The target is a KTSC domain-containing protein from Rathayibacter sp. VKM Ac-2801. The site of interest combines a loop near its N-terminus with a neighbouring, largely helical patch, and the binder is a 122-residue nanobody. All structures and shifts in binding described here come from computation, not measurement.

Target sequence: MNRNRVVSSNVAEVGYDPTTKILEVAFVNGGVYQYLDIPGPLYDELITAPSIGRYLHARIKNAGYTVLRLA

Starting nanobody: QVQLVESGGGLVQAGASLRLSCAASGSTYSDGIYVMGWYRQAPGKQRELVAAINLGSGYPNYADSVKGRFTISRDRAKNMVYLQMNSLKPEDTAVYYCNFRGYGWYGGEESWGQGTQVTVSS

Numbering runs sequentially along each chain, with no antibody scheme. At the start, the binder's CDR3 lies along target Arg5 to Val7 and reaches Ile47 and Ile52. CDR1 and CDR2 meet the target helix from Pro41 to Thr48, and the framework rests on target Pro50. Each design is compared with the parent sequence, meaning the best one so far.

Problem: The claim is that the Tyr59Phe, Gly108Asn design binds better than the parent sequence. Agree or disagree?

Solution: Disagree; it is predicted to bind far worse. Tyr59 in CDR2 originally lies against target Pro41, Asp44 and Glu45, while Gly108 in CDR3 grazes target Arg5 and Val7. The new design has no reliable modelled complex, so contacts cannot show which change is responsible.

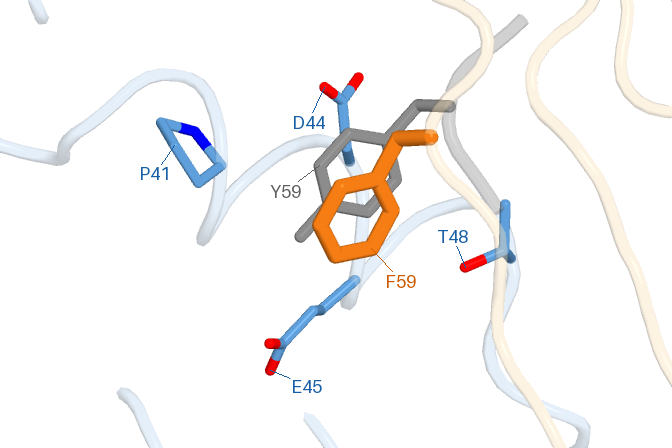
Tyr59Phe beside target Pro41, Asp44, Glu45 and Thr48, with the old side chain gray, the new one orange and target residues blue. Only one of the repeated predictions is pictured each time, with dashes for its possible hydrogen bonds; some don't hold up in repeat predictions, and the text doesn't count them.

Problem: What does Tyr59Phe alone do to binding?

Solution: It strengthens predicted binding and joins the parent sequence. Removing the hydroxyl gives up hydrogen bonds to target Glu45 and the Pro41 backbone, but the ring still rests on Asp44 and Glu45. Those bonds may not have repaid the cost of taking the hydroxyl out of water. The comparison also implicates Gly108Asn in the previous loss.

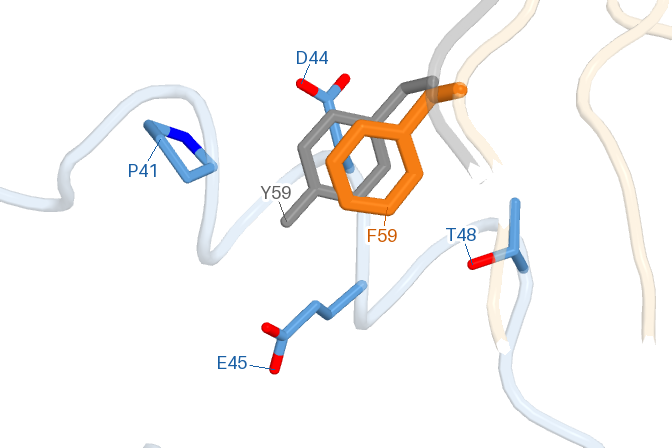
Tyr59Phe with target Pro41, Asp44, Glu45 and Thr48.

Problem: Do Gly104Thr and Trp105Pro strengthen or weaken the complex?

Solution: They are predicted to strengthen it, and both are kept. In CDR3, position 104 retains its backbone-to-backbone hydrogen bond with target Arg5, and position 105 still only brushes the target loop. Nearby, binder Tyr103 gains a hydrogen bond to the backbone of target Ile47. Both new residues restrict backbone motion, so together they may help hold CDR3 in its bound shape.

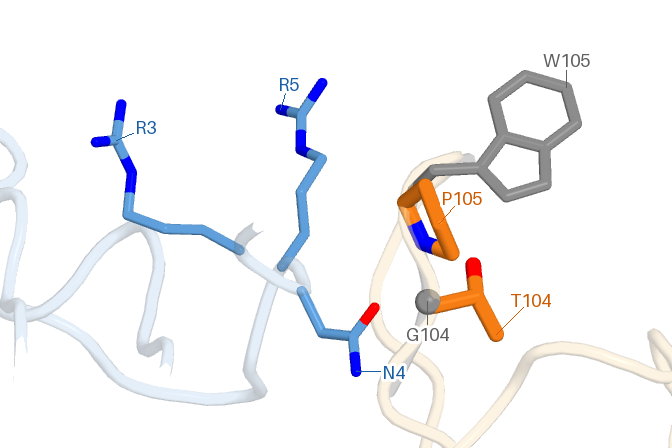
Gly104Thr and Trp105Pro beside target Arg3, Asn4 and Arg5.

Problem: With Gly102Leu and Gly108Met, is binding tightened or loosened?

Solution: Loosened, by the look of the prediction, so neither is kept. Both CDR3 glycines lightly touch the target loop. Leu102 finds no lasting partner, while Met108 settles on target Val7 and binder Glu110 loses its contact there.

Elsewhere, binder Ile33 and Asn54 gain contacts with target Ile47 and Asp44, respectively, but binder Asn61 loses its packing on Thr48 and Tyr103 its bond to Ile47. The added bulk may shift the whole fit.

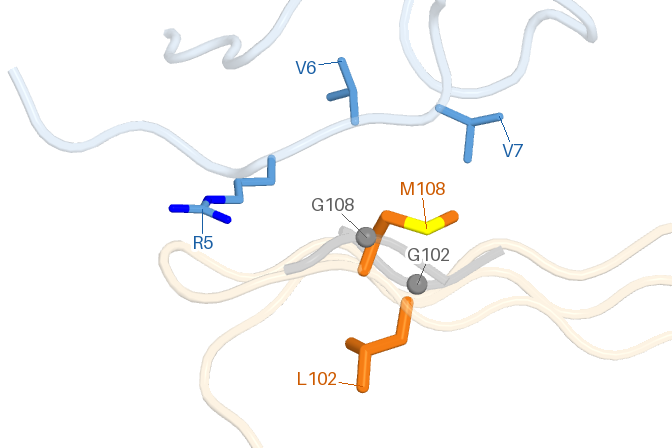
Gly102Leu and Gly108Met with target Arg5, Val6 and Val7.

Problem: If Ile33Val, Ala52Leu and Thr104Ile were the only differences from the parent sequence, would binding remain the same?

Solution: No, it is predicted to fall sharply, and the parent stands. Before the changes, Ile33 in CDR1 skims target Asn4, Tyr43 and Ile47, Ala52 in CDR2 just reaches Thr48, and Thr104 bonds to the Arg5 backbone. Leucine might crowd target Thr48, but no dependable structure emerges to separate the three effects.

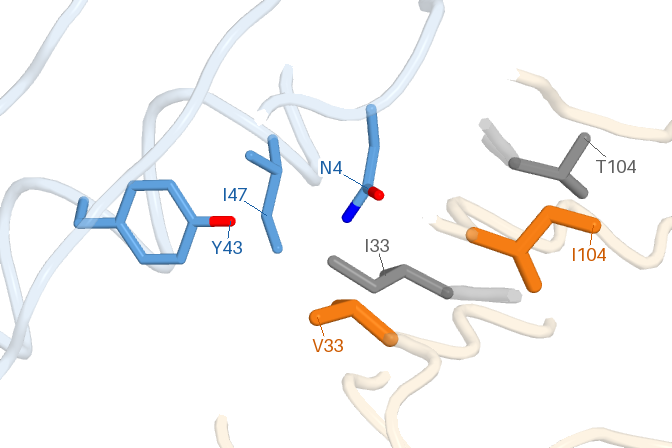
Ile33Val and Thr104Ile with target Asn4, Tyr43 and Ile47.

Problem: Suppose someone calls the Pro105Arg design a better binder than the parent sequence. Agree or disagree?

Solution: Agree, it is computed to bind better and becomes the parent. A glancing contact with target Arg3 to Arg5 gives way to a hydrogen bond from the Arg105 backbone to target Asn4. Proline lacks a backbone NH and constrains the chain, so replacing it may permit this bond. Binder Ile33 also settles against target Ile47, although Tyr103 loses its bond there.

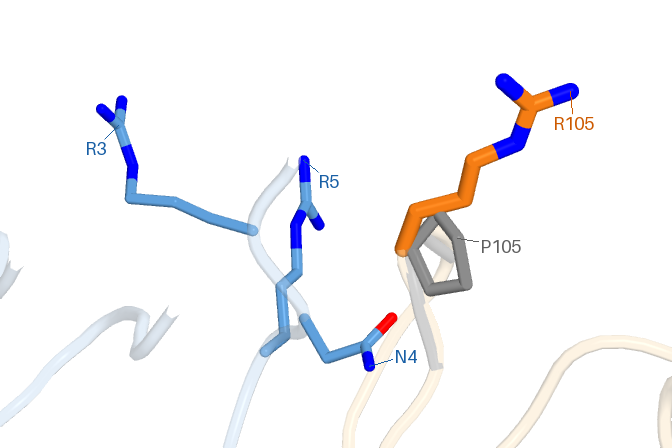
Pro105Arg beside target Arg3, Asn4 and Arg5.

Problem: What do Tyr106Glu, Gly107Asp and Glu109Arg do to binding?

Solution: They strengthen modelled binding, and all three CDR3 changes carry forward. Tyr106 only grazes target Arg5, whereas Glu106 hydrogen-bonds to it through its own backbone. Positions 107 and 109 stay at the fringes of target Arg5 and Val7, respectively, and binder Arg101 stops packing against Pro50. Acidic residues near the positive Arg5 plausibly help, though no single change can take the credit.

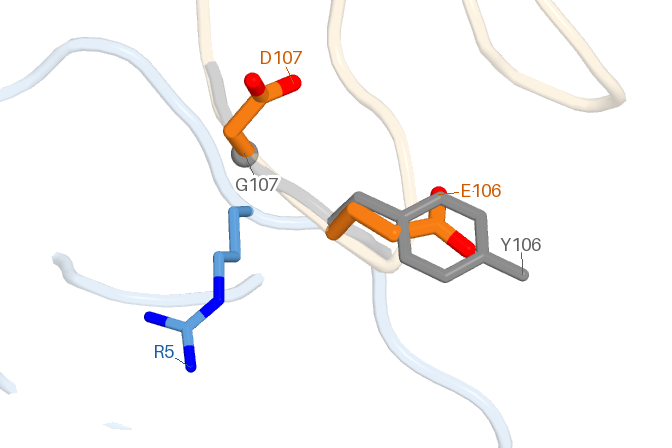
Tyr106Glu and Gly107Asp with target Arg5.

Problem: Does Arg109Asp strengthen or weaken the complex?

Solution: It greatly weakens the predicted complex and is dropped. Either residue scarcely reaches target Val7, so direct contacts do not explain the loss. Binder Glu106 loses its backbone bond to target Arg5, while Arg101 regains its packing on Pro50. Another negative charge among the binder's Glu106, Asp107 and Glu110 may distort CDR3.

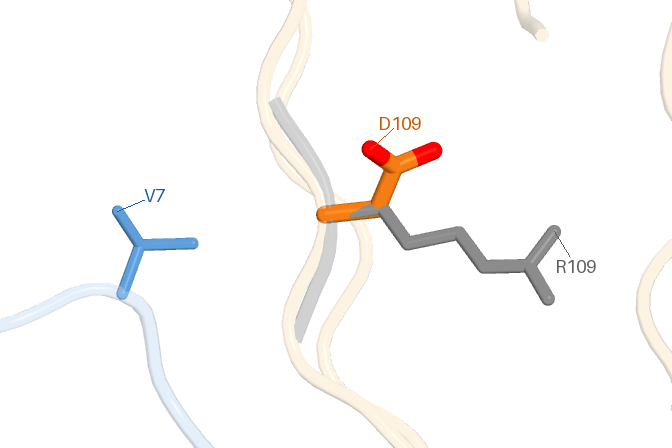
Arg109Asp near target Val7.

Problem: With Arg105Lys, is binding tightened or loosened?

Solution: Seemingly neither; predicted binding is about equal, and arginine stays. In the current parent, Arg105 also lies against target Asn2 and hydrogen-bonds to it. Lysine gives that up but preserves the positive charge and the backbone bond to Asn4, while binder Arg101 again meets the Pro50 ring. The Asn2 contact therefore looks dispensable.

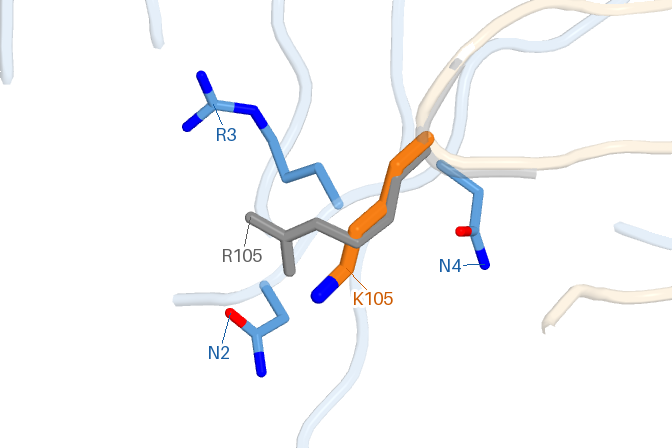
Arg105Lys with target Asn2, Arg3 and Asn4.

Problem: If only Ile33Val, Phe59Leu and Tyr103Leu distinguished a design from the parent sequence, would binding remain the same?

Solution: No, it is expected to drop steeply, so the changes are discarded. In the parent, Ile33 touches target Ile47, Phe59 covers Asp44 and Glu45, and Tyr103 spans Arg5, Val6, Val7 and Ile52. Shrinking all three side chains probably removes too much packing surface, though there is no trustworthy complex to inspect.

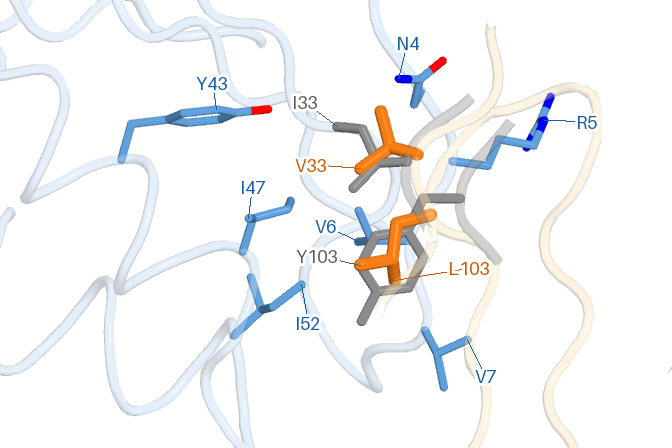
Tyr103Leu and Ile33Val laid onto the parent's structure, with target Asn4 to Val7, Tyr43, Ile47 and Ile52.

Problem: The claim is that Asn61Arg, Thr104Glu and Asp107Tyr make a better binder. Agree or disagree?

Solution: Disagree; predicted binding is much worse, and none is kept. In CDR2, Arg61 preserves asparagine's hydrogen bonding and packing with target Thr48, and also reaches Ala49 and the Glu45 backbone. Positions 104 and 107 meet target Arg5 as before, but binder Glu106 loses its backbone bond to it. That bond also vanishes with Arg109Asp, suggesting that CDR3's fit matters more than added helix contacts.

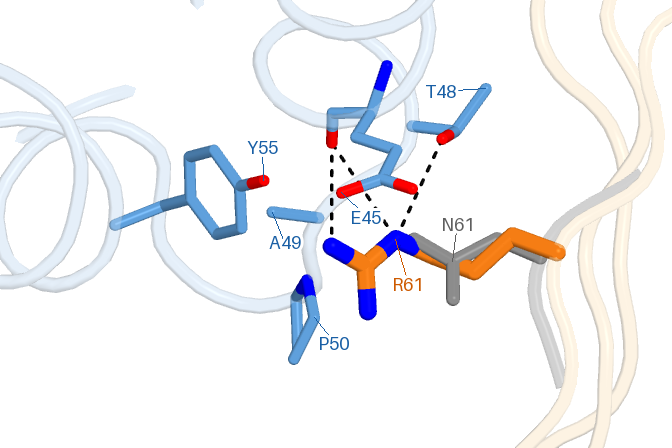
Asn61Arg with target Glu45, Thr48, Ala49, Pro50 and Tyr55.

Problem: What do Arg105Tyr and Gly108Pro do to binding?

Solution: They weaken computed binding greatly, leaving the parent in place. Tyr105 merely brushes target Arg3 to Arg5, losing arginine's bonds to Asn2 and Asn4. Pro108 presses against target Arg5 to Val7, which glycine only skims. The lost bonds, proline's rigid backbone or both may outweigh that extra packing.

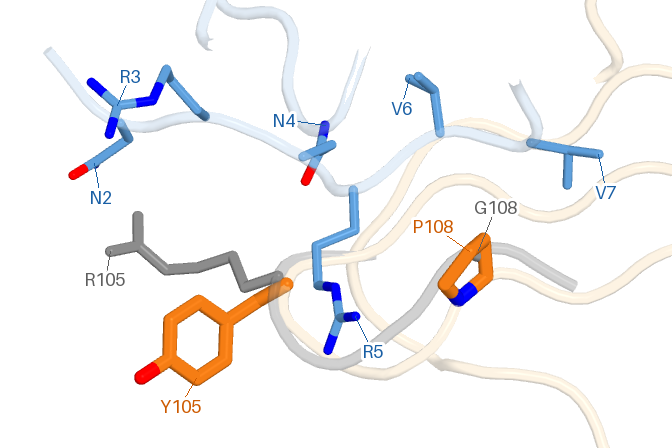
Arg105Tyr and Gly108Pro along target Asn2 to Val7.

Problem: Does Glu110Leu strengthen or weaken the complex?

Solution: It is predicted to weaken it severely and is set aside. Glu110 in CDR3 rests against target Val7, seemingly a good partner for leucine, yet the new design cannot be placed reliably on the target. The carboxylate may support CDR3's shape or charge balance, but the contacts leave this open.

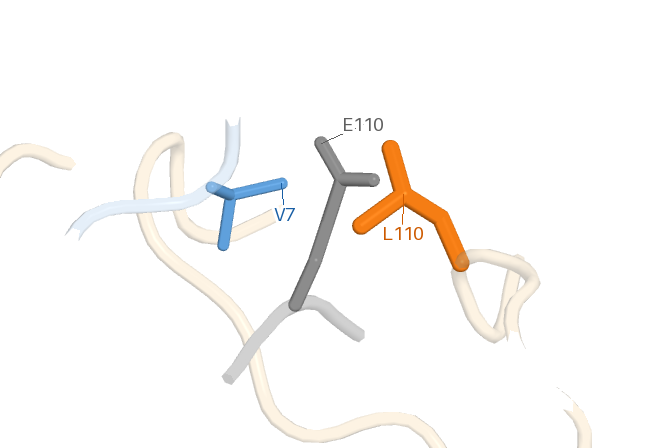
Glu110Leu laid onto the parent's structure beside target Val7.

Problem: With Ile33His and Gly108Asp, is binding tightened or loosened?

Solution: Greatly loosened, going by the prediction, and neither is retained. His33 puts a polar ring where isoleucine meets the hydrophobic target Ile47. Asp108 adds bulk and charge where glycine skirts target Arg5 to Val7. No clear binding arrangement emerges, and either change could be responsible, although every replacement of Gly108 has come with a loss.

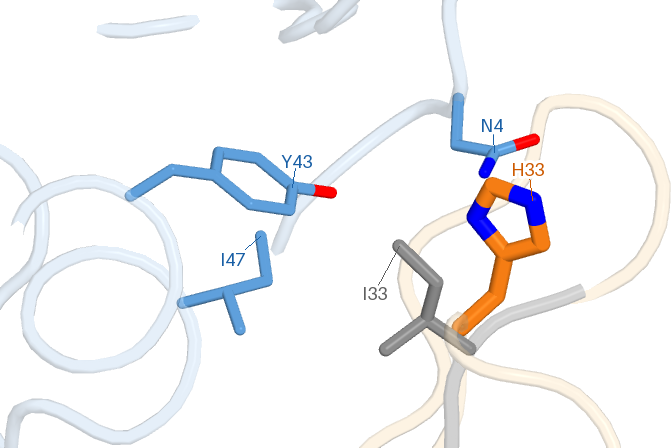
Ile33His laid onto the parent's structure, with target Asn4, Tyr43 and Ile47.

Problem: If Phe59Arg were the only difference from the parent sequence, would binding remain the same?

Solution: No, predicted binding decreases, so phenylalanine stays. Arginine forms a salt bridge with target Asp44 and lies against Pro41 and Asp44, giving up the ring's contact with Glu45. Binder Asn54 gains a hydrogen bond to Asp44, while Ile33 loses its packing on Ile47. A salt bridge that competes with water may be worth less here than a well-seated ring.

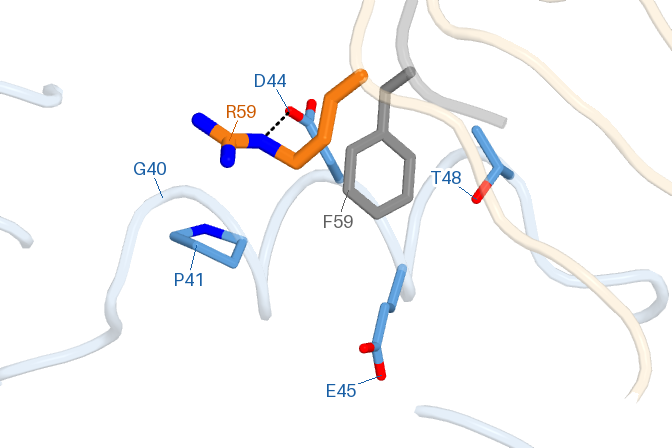
Phe59Arg with target Gly40, Pro41, Asp44, Glu45 and Thr48.

Problem: The Gly32Asn, Phe59Lys, Asn61Tyr design is claimed to bind better than the parent sequence. Agree or disagree?

Solution: Disagree; it is modelled to bind far worse and is not adopted. Gly32 in CDR1 has no persistent target contact, but Phe59 covers target Asp44 and Glu45, and Asn61 bonds to Thr48. Removing the ring at 59 while adding one at 61 may spoil the fit against the helix. Without a credible complex, the cause remains uncertain.

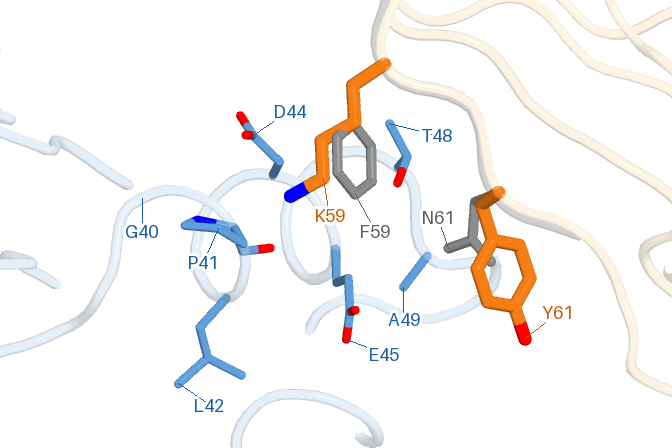
Asn61Tyr and Phe59Lys laid onto the parent's structure, with target residues including Pro41, Asp44, Glu45 and Thr48.

The best design overall carries Tyr59Phe, Gly104Thr, Trp105Arg (by way of proline), Tyr106Glu, Gly107Asp and Glu109Arg. It is predicted to bind far better than the starting nanobody, with a confidently modelled interface.

Final sequence: QVQLVESGGGLVQAGASLRLSCAASGSTYSDGIYVMGWYRQAPGKQRELVAAINLGSGFPNYADSVKGRFTISRDRAKNMVYLQMNSLKPEDTAVYYCNFRGYTREDGRESWGQGTQVTVSS

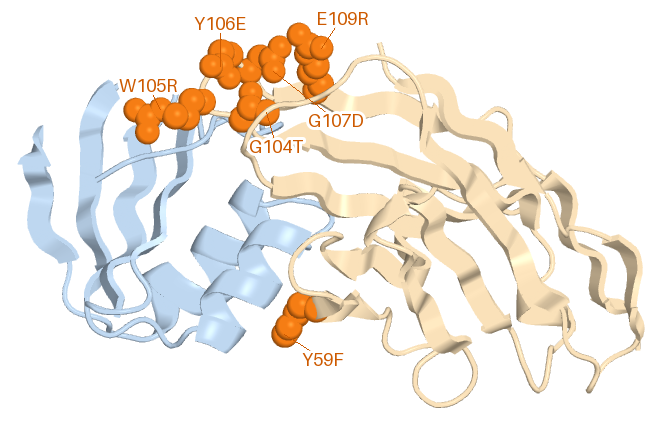
The whole final complex, with the target pale blue, the binder pale orange and side chains that differ from the start as orange spheres.

Along the target helix, the predictions favor a nonpolar ring at binder position 59, even though it faces the acidic Asp44 and Glu45. Hydrophobic Ile33 and Val35 and the small, polar Asn61 cover target Ile47 and Thr48. Binder Tyr39 and Leu49 rest on Pro50, and Arg101 bonds to the backbone of Ala49 and Pro50, though these three positions and Val35 are never varied.

Along the target's N-terminal loop, the predictions favor backbone hydrogen bonds from binder positions 104 to 106 to Asn4 and Arg5. The preferred CDR3 has aromatic Tyr103 bridging that loop and target Ile52, threonine at 104, arginine or lysine at 105, acidic 106 and 107 together with Arg109, and Glu110 against target Val7.

The predictions argue against arginine at 59, aspartate at 109, leucine at 110 and replacing Gly108. They also disfavor altering Ile33, Asn61 or Tyr103, although that evidence comes only from combined changes.